Editing a minibinder against halocyanin

The target, halocyanin from Halobacteria (possibly a single domain of it): MGNNYFDPIGLHVDPGTTVRFEIAAGAHSATAYENRIPSDASAFDSGVISSGAFKHTFEEPGTYDYYCIPHRSVGMVGRTVVGNPGGPVEESPIPDGDVPESDAIVEQGAIAYGSSTGGDGNSDGGMMGVPGWGLARG

The starting binder, an 81-residue minibinder: NWQEVGFKIEPLPDGRKLGLFLFHRPTKDGKKYDYKVSVFIFSANNKLLKSYYFDFTAPKDFAKNHKFYFDYKTGKLIIKQ

The site is made of target loops: Asn4, Gly26 and Ala27, the stretch from Asp45 to Ser50, and Ile69, Pro70, His71, Ser73 and Val74. The binder faces it with three strands and adjoining loops. All structures and binding effects described here are computed, not measured.

Trial 1. F7Y adds a hydroxyl to the binder's Phe7, which lies on the first strand against target Gly26 and Ala27. The edit is predicted to strengthen binding and is carried forward. Tyr7 keeps those contacts, while binder Glu4 gains a hydrogen bond to target Asn4 and binder Lys47 reaches target Gly47. The hydroxyl has no evident partner, so the benefit may be indirect.

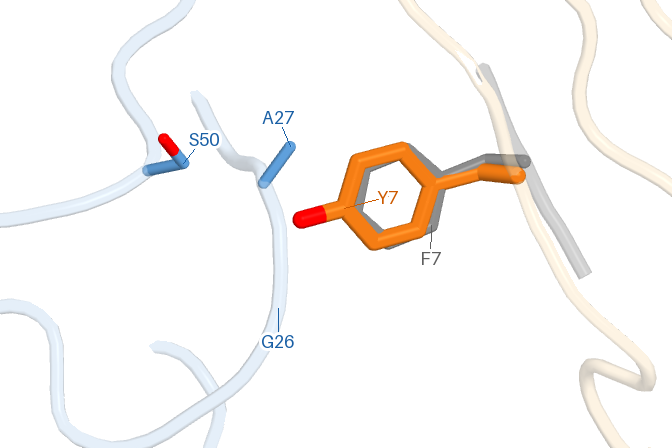
F7Y beside target Gly26, Ala27 and Ser50, with the old side chain gray, the new one orange and the target's residues blue. Each close-up shows one of several predicted models, with close polar atoms joined by dashes; the text counts only contacts that most of the models share.

Trial 2. K47E reverses the charge of binder Lys47, a loop residue that hydrogen-bonds to the backbone of target Asp45 and touches Gly47. In this binder, the edit sharply reduces predicted binding. Glu47 makes no lasting contact, and binder Asn46 loses both its packing and its backbone hydrogen bond with target Val48. Glutamate cannot donate lysine's hydrogen bond, and Asp45 probably repels it.

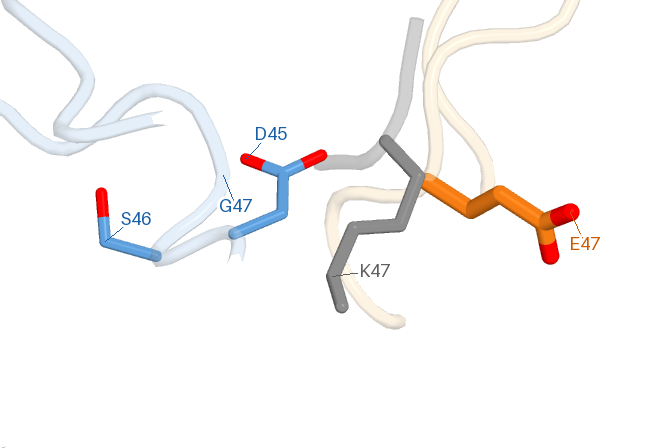
K47E with target Asp45, Ser46 and Gly47.

Trial 3. E4Q and F23I alter binder Glu4, hydrogen-bonded to target Asn4 and His71, and second-strand Phe23, which rests on target His71 and Val74. This binder is expected to stick far worse than the running best. Gln4 retains only His71 and Ile23 only Val74. Despite new packing elsewhere, binder Phe21 leaves His71 and Asn46 leaves target Val48. Poorer enclosure of His71 is a plausible cause, though either edit could be responsible.

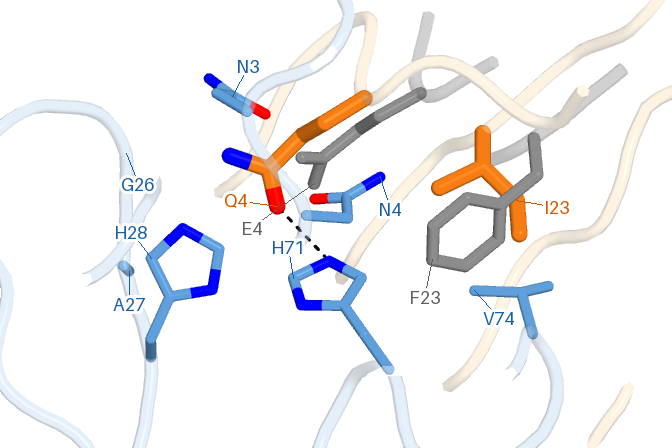
E4Q and F23I with target Asn4, His71, Val74 and nearby residues.

Trial 4. K36T shortens binder Lys36, which reaches from the third strand to target Ser73 and Val74. The edit weakens modelled binding. Thr36 seems too short to reach that loop. The binder's Asn46 and Lys47 also lose their hydrogen bonds to the target, hinting that the whole binder settles differently.

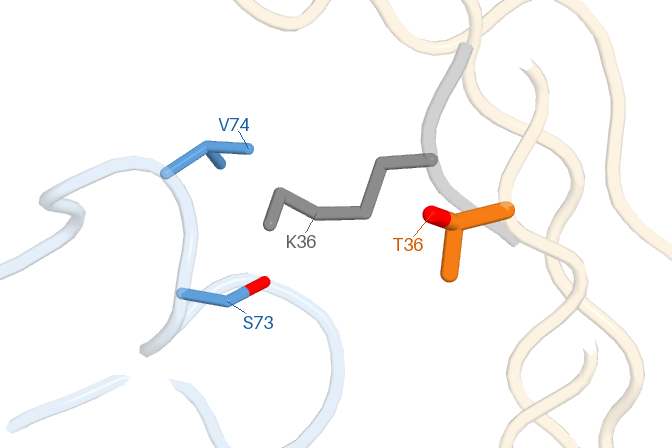
K36T with target Ser73 and Val74.

Trial 5. E4R and F23I again replace binder Glu4, the partner of target Asn4 and His71, and Phe23, which covers His71 and Val74. Together they greatly reduce computed binding. The binder cannot be placed reliably, so its contacts cannot be read. Arginine's length and positive charge may suit this spot poorly, but F23I, shared with trial 3, is also a suspect.

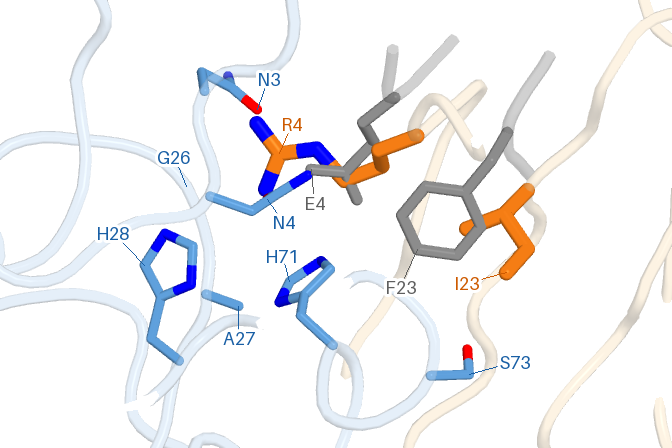
E4R and F23I with target Asn4, His71, Ser73 and nearby residues.

Trial 6. W2H and V5D change binder Trp2, a loop residue against target Val74, and Val5, which only brushes target Met1. The resulting binder is predicted to stick less well than the running best. His2 still meets Val74, Asp5 finds no partner, and the hydrogen bonds from binder Asn46 and Lys47 disappear. Aspartate is a poor strand former and may unsettle the sheet, but the edits are not separated.

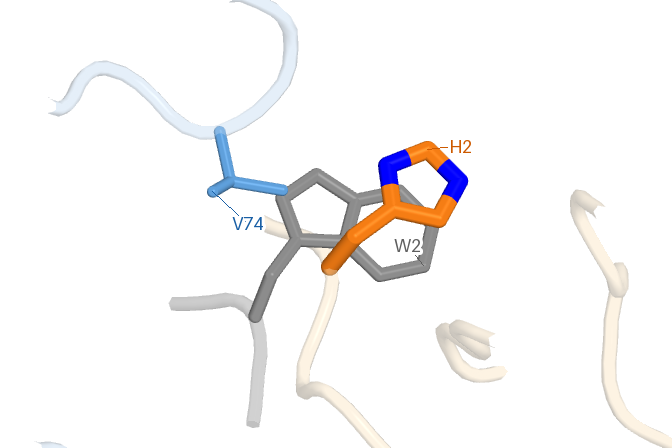
W2H with target Val74.

Trial 7. I9A trims binder Ile9, a first-strand residue that only grazes target Ala27 and Val48. The edit weakens predicted binding severely, and no dependable binding position emerges. Such light contacts do not explain the loss. Ile9 may instead support neighboring side chains or the fold.

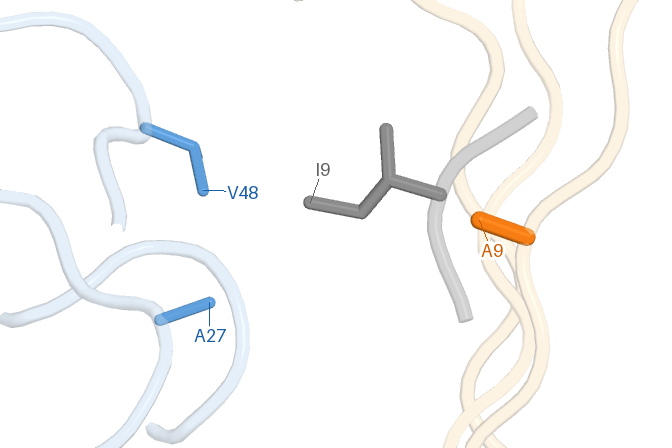
I9A with target Ala27 and Val48.

Trial 8. S38T and K47R replace binder Ser38, which skims target Ser73 from the third strand, and Lys47, which meets target Asp45 and Gly47. In this binder, the pair greatly reduces expected binding. Neither new residue holds a contact, and binder Asn46 lets go of target Val48. Positive charge alone does not preserve the Asp45 bond here, so lysine's shape may matter, although S38T could contribute.

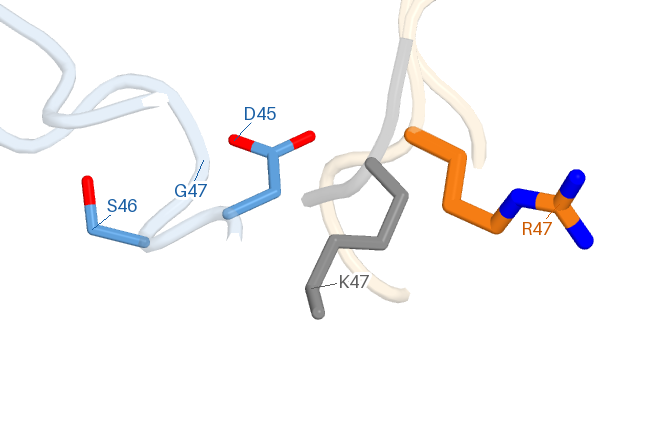
K47R with target Asp45, Ser46 and Gly47.

Trial 9. N1D and F23L change binder Asn1, in faint contact with target Asp124, and Phe23, which spans target His71 and Val74. This binder sticks worse than the running best in the prediction. Asp1 has no stable contact, and Leu23 keeps only Val74. Binder Glu4 loses target Asn4, and Asn46 loses Val48. Leucine, like isoleucine, misses His71, suggesting that a flat ring fits best, though neither is tested alone.

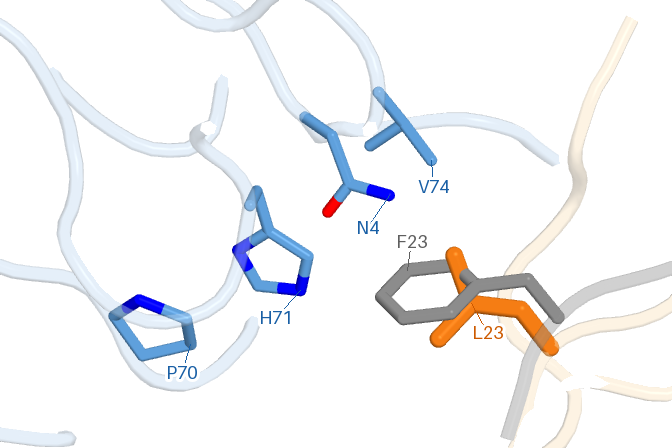
F23L with target Asn4, Pro70, His71 and Val74.

Trial 10. P26D and F42L replace binder Pro26, a second-strand residue with no regular target contact, and third-strand Phe42, which leans on target Val48. The pair strengthens predicted binding, and both edits are kept. Asp26 stays clear of the target, Leu42 maintains the Val48 contact, and binder Asn46 now also reaches target Ile49. The smaller leucine may let that loop settle closer, but P26D could share the credit.

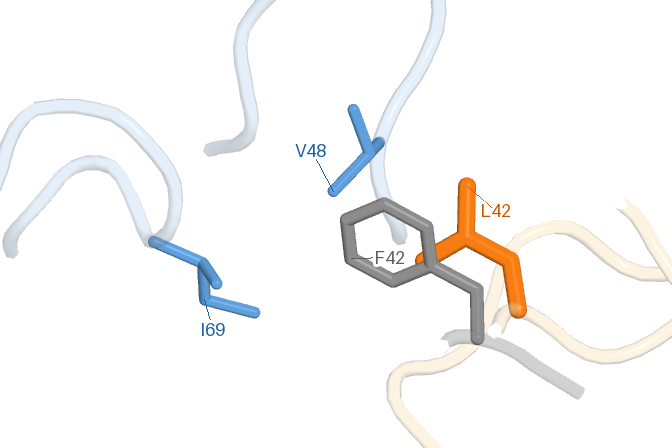
F42L with target Val48 and Ile69.

Trial 11. N1Q and W2L change binder Asn1, now without a consistent target contact, and Trp2, which lies against target Val74. In this binder, the edits boost computed binding, and both join the running best. Gln1 remains free, while Leu2 only brushes target Ser73 and Val74. The contacts do not explain the gain, but tryptophan appears dispensable here.

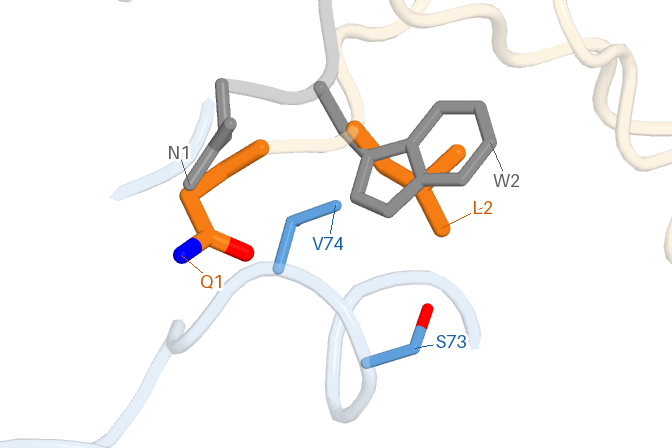
W2L and N1Q with target Ser73 and Val74.

Trial 12. F40V and N46S shrink binder Phe40, which sits on the third strand over target Ile69 and Pro70, and Asn46, which lies along target Gly47, Val48 and Ile49. This binder is predicted to stick much worse than the running best. Val40 hardly reaches its partners. Ser46 keeps the backbone bond and adds a side-chain hydrogen bond to Val48's backbone, but loses Ile49. Binder Glu4 also stops packing against target His71. The lost packing probably outweighs the added bond.

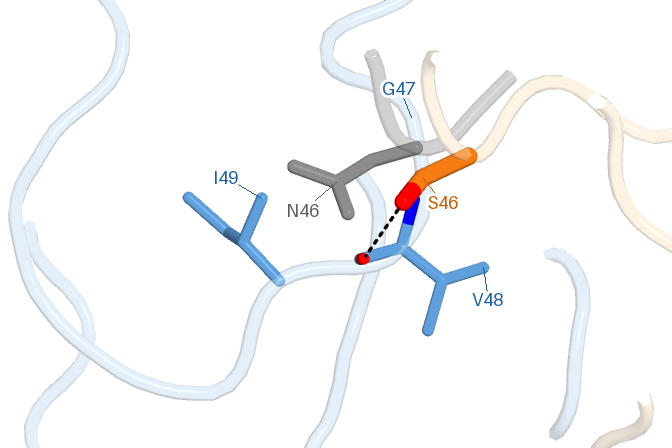
N46S with target Gly47, Val48 and Ile49.

Trial 13. F40W and L42Y enlarge binder Phe40, over target Ile69 and Pro70, and Leu42, against target Val48. The pair weakens modelled binding drastically, leaving the binder's placement uncertain. Bigger rings side by side on one strand may overcrowd this nonpolar patch, though neither can be blamed individually.

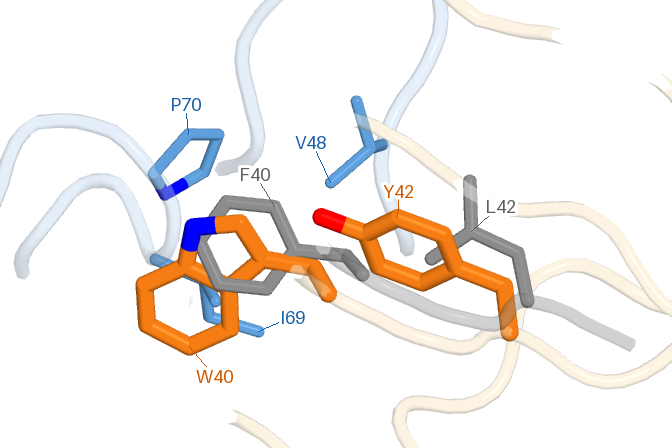
L42Y and F40W with target Val48, Ile69 and Pro70.

Trial 14. F40P removes the binder ring that covers target Ile69 and Pro70. In this binder, the edit sharply reduces predicted binding. Pro40 makes only a glancing contact with Ile69. Proline offers little reach and lacks the backbone NH used in strand pairing, so both packing and fold may suffer.

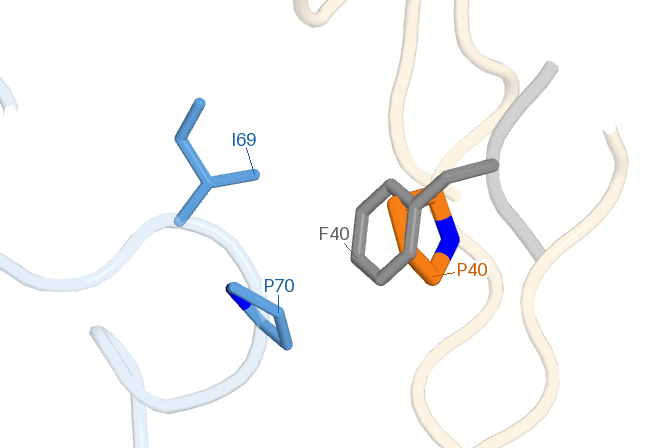
F40P with target Ile69 and Pro70.

Trial 15. N46Q lengthens binder Asn46, which touches target Gly47, Val48 and Ile49 and shares a backbone hydrogen bond with Val48. This binder is expected to stick far worse than the running best. Gln46 stays on Val48 and adds a hydrogen bond to its backbone, but loses Gly47 and Ile49. As with serine, the extra bond brings no net gain, so asparagine's close fit along the loop seems more valuable.

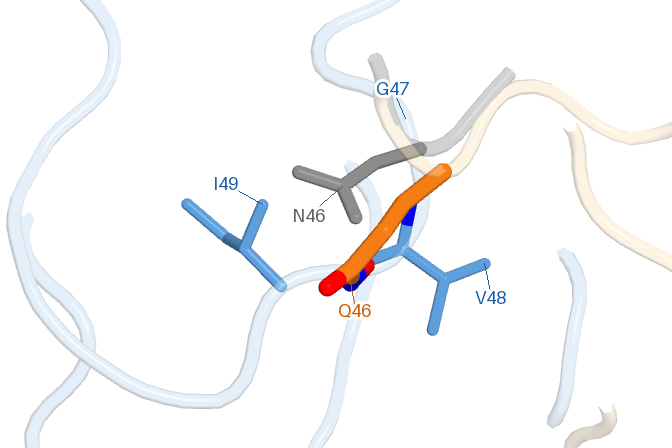
N46Q with target Gly47, Val48 and Ile49.

Trial 16. E4S and F21I replace binder Glu4, which bonds to target Asn4 and His71, and second-strand Phe21, which nestles among target Ala27, Pro70 and His71. The edits greatly weaken computed binding, and no trustworthy arrangement of the complex results. Serine is probably too short to bridge Glu4's partners, and isoleucine lacks the broad face of a ring. Either could account for the loss.

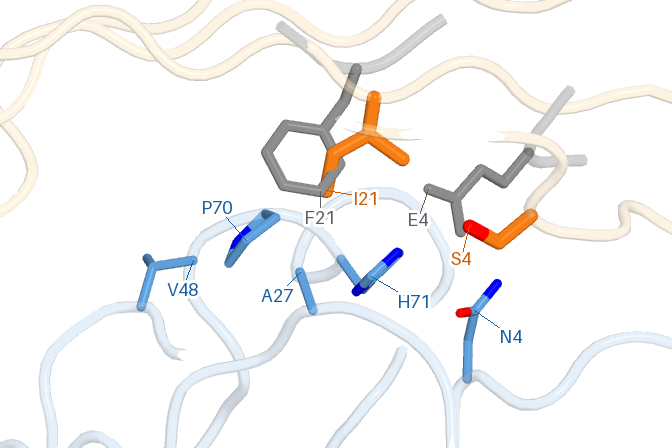
F21I and E4S with target Asn4, Ala27, Val48, Pro70 and His71.

Trial 17. Y7L and F40L put leucine in place of binder Tyr7, on target Gly26 and Ala27, and Phe40, on target Ile69 and Pro70. In this binder, the pair reduces predicted binding. Leu7 keeps its contacts and binder Ile9 moves onto Ala27, but Leu40 holds only Pro70. Losing Ile69 is a likely cost. The drop is milder than with the earlier replacements of Phe40, perhaps because leucine retains some nonpolar cover.

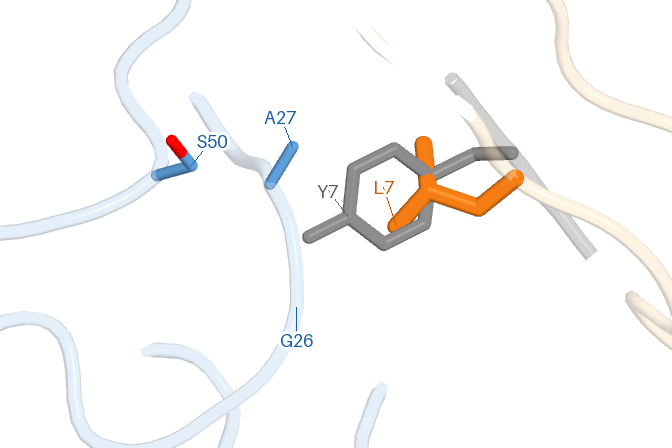
Y7L with target Gly26, Ala27 and Ser50.

Trial 18. K36P and K47A replace binder Lys36, now only skimming target Ser73, and Lys47, which bonds to the backbone of target Asp45 and lies against Asp45 and Gly47. This binder is modelled as sticking worse than the running best. Pro36 has no partner and Ala47 scarcely meets Gly47, although binder Leu2 and Ile9 gain packing. The missing Asp45 bond probably matters, and proline may also disturb the strand.

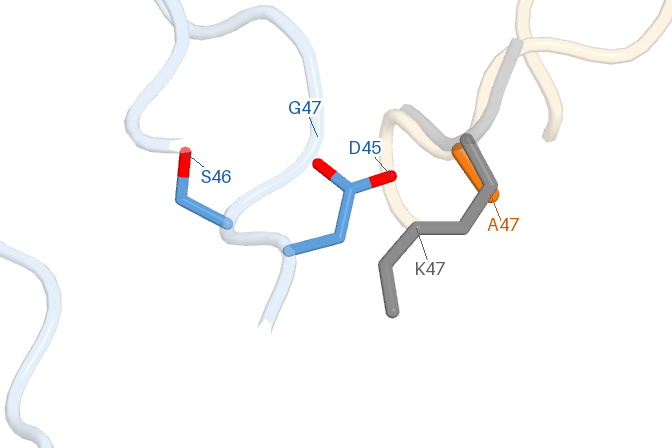
K47A with target Asp45, Ser46 and Gly47.

Trial 19. F40A cuts binder Phe40, the cover for target Ile69 and Pro70, down to a methyl group. The edit greatly weakens predicted binding. Ala40 no longer holds either residue, and binder Glu4 loses its bond to target Asn4. Since alanine is far gentler on a strand than proline, this suggests that losing the ring is costly in itself.

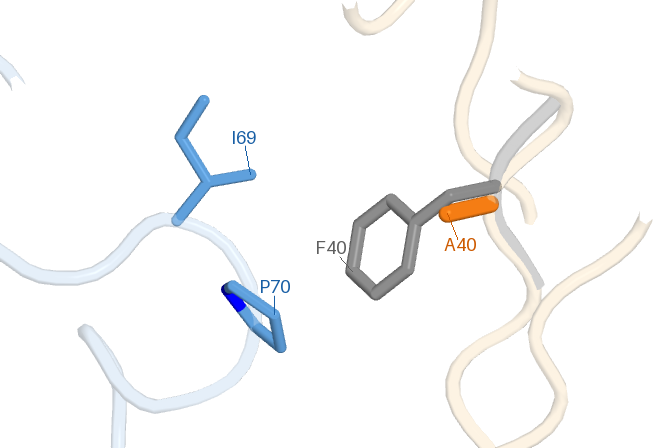
F40A with target Ile69 and Pro70.

The best design overall comes from trial 11 and carries N1Q, W2L, F7Y, P26D and F42L. Its interface is modelled with confidence, and it is predicted to bind far better than the start.

Its sequence: QLQEVGYKIEPLPDGRKLGLFLFHRDTKDGKKYDYKVSVFILSANNKLLKSYYFDFTAPKDFAKNHKFYFDYKTGKLIIKQ

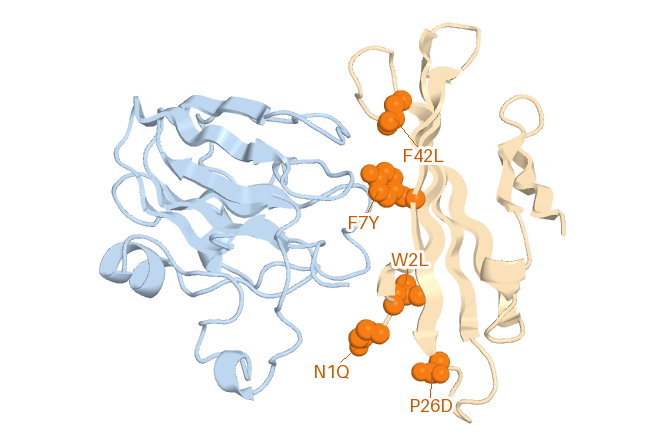
The whole final complex, with the target pale blue, the binder pale orange and the side chains that differ from the start as orange spheres.

The predictions favor a nonpolar binder face over the target's Ile69, Pro70 and His71. Binder Phe40 has the clearest support. Phe21 and Phe23 also appear to need their rings, although they are only changed alongside other residues. Tyrosine is preferred to phenylalanine at binder position 7, over target Gly26 and Ala27. Leucine suffices at 42, against target Val48, and binder Leu48, never edited, adds cover on Ile69.

Around this core, the predictions favor polar side chains of a particular length. Binder Glu4 bridges target Asn4 and His71, Asn46 fits along target Gly47 to Ile49, and Lys47 donates a hydrogen bond to the backbone of target Asp45. Binder Ile9 and Lys36 are worth keeping despite their light contacts. The changes to avoid are shrinking Phe40, enlarging positions 40 and 42 together, placing a negative charge at 47, and trading the close fit of Asn46 for an extra hydrogen bond.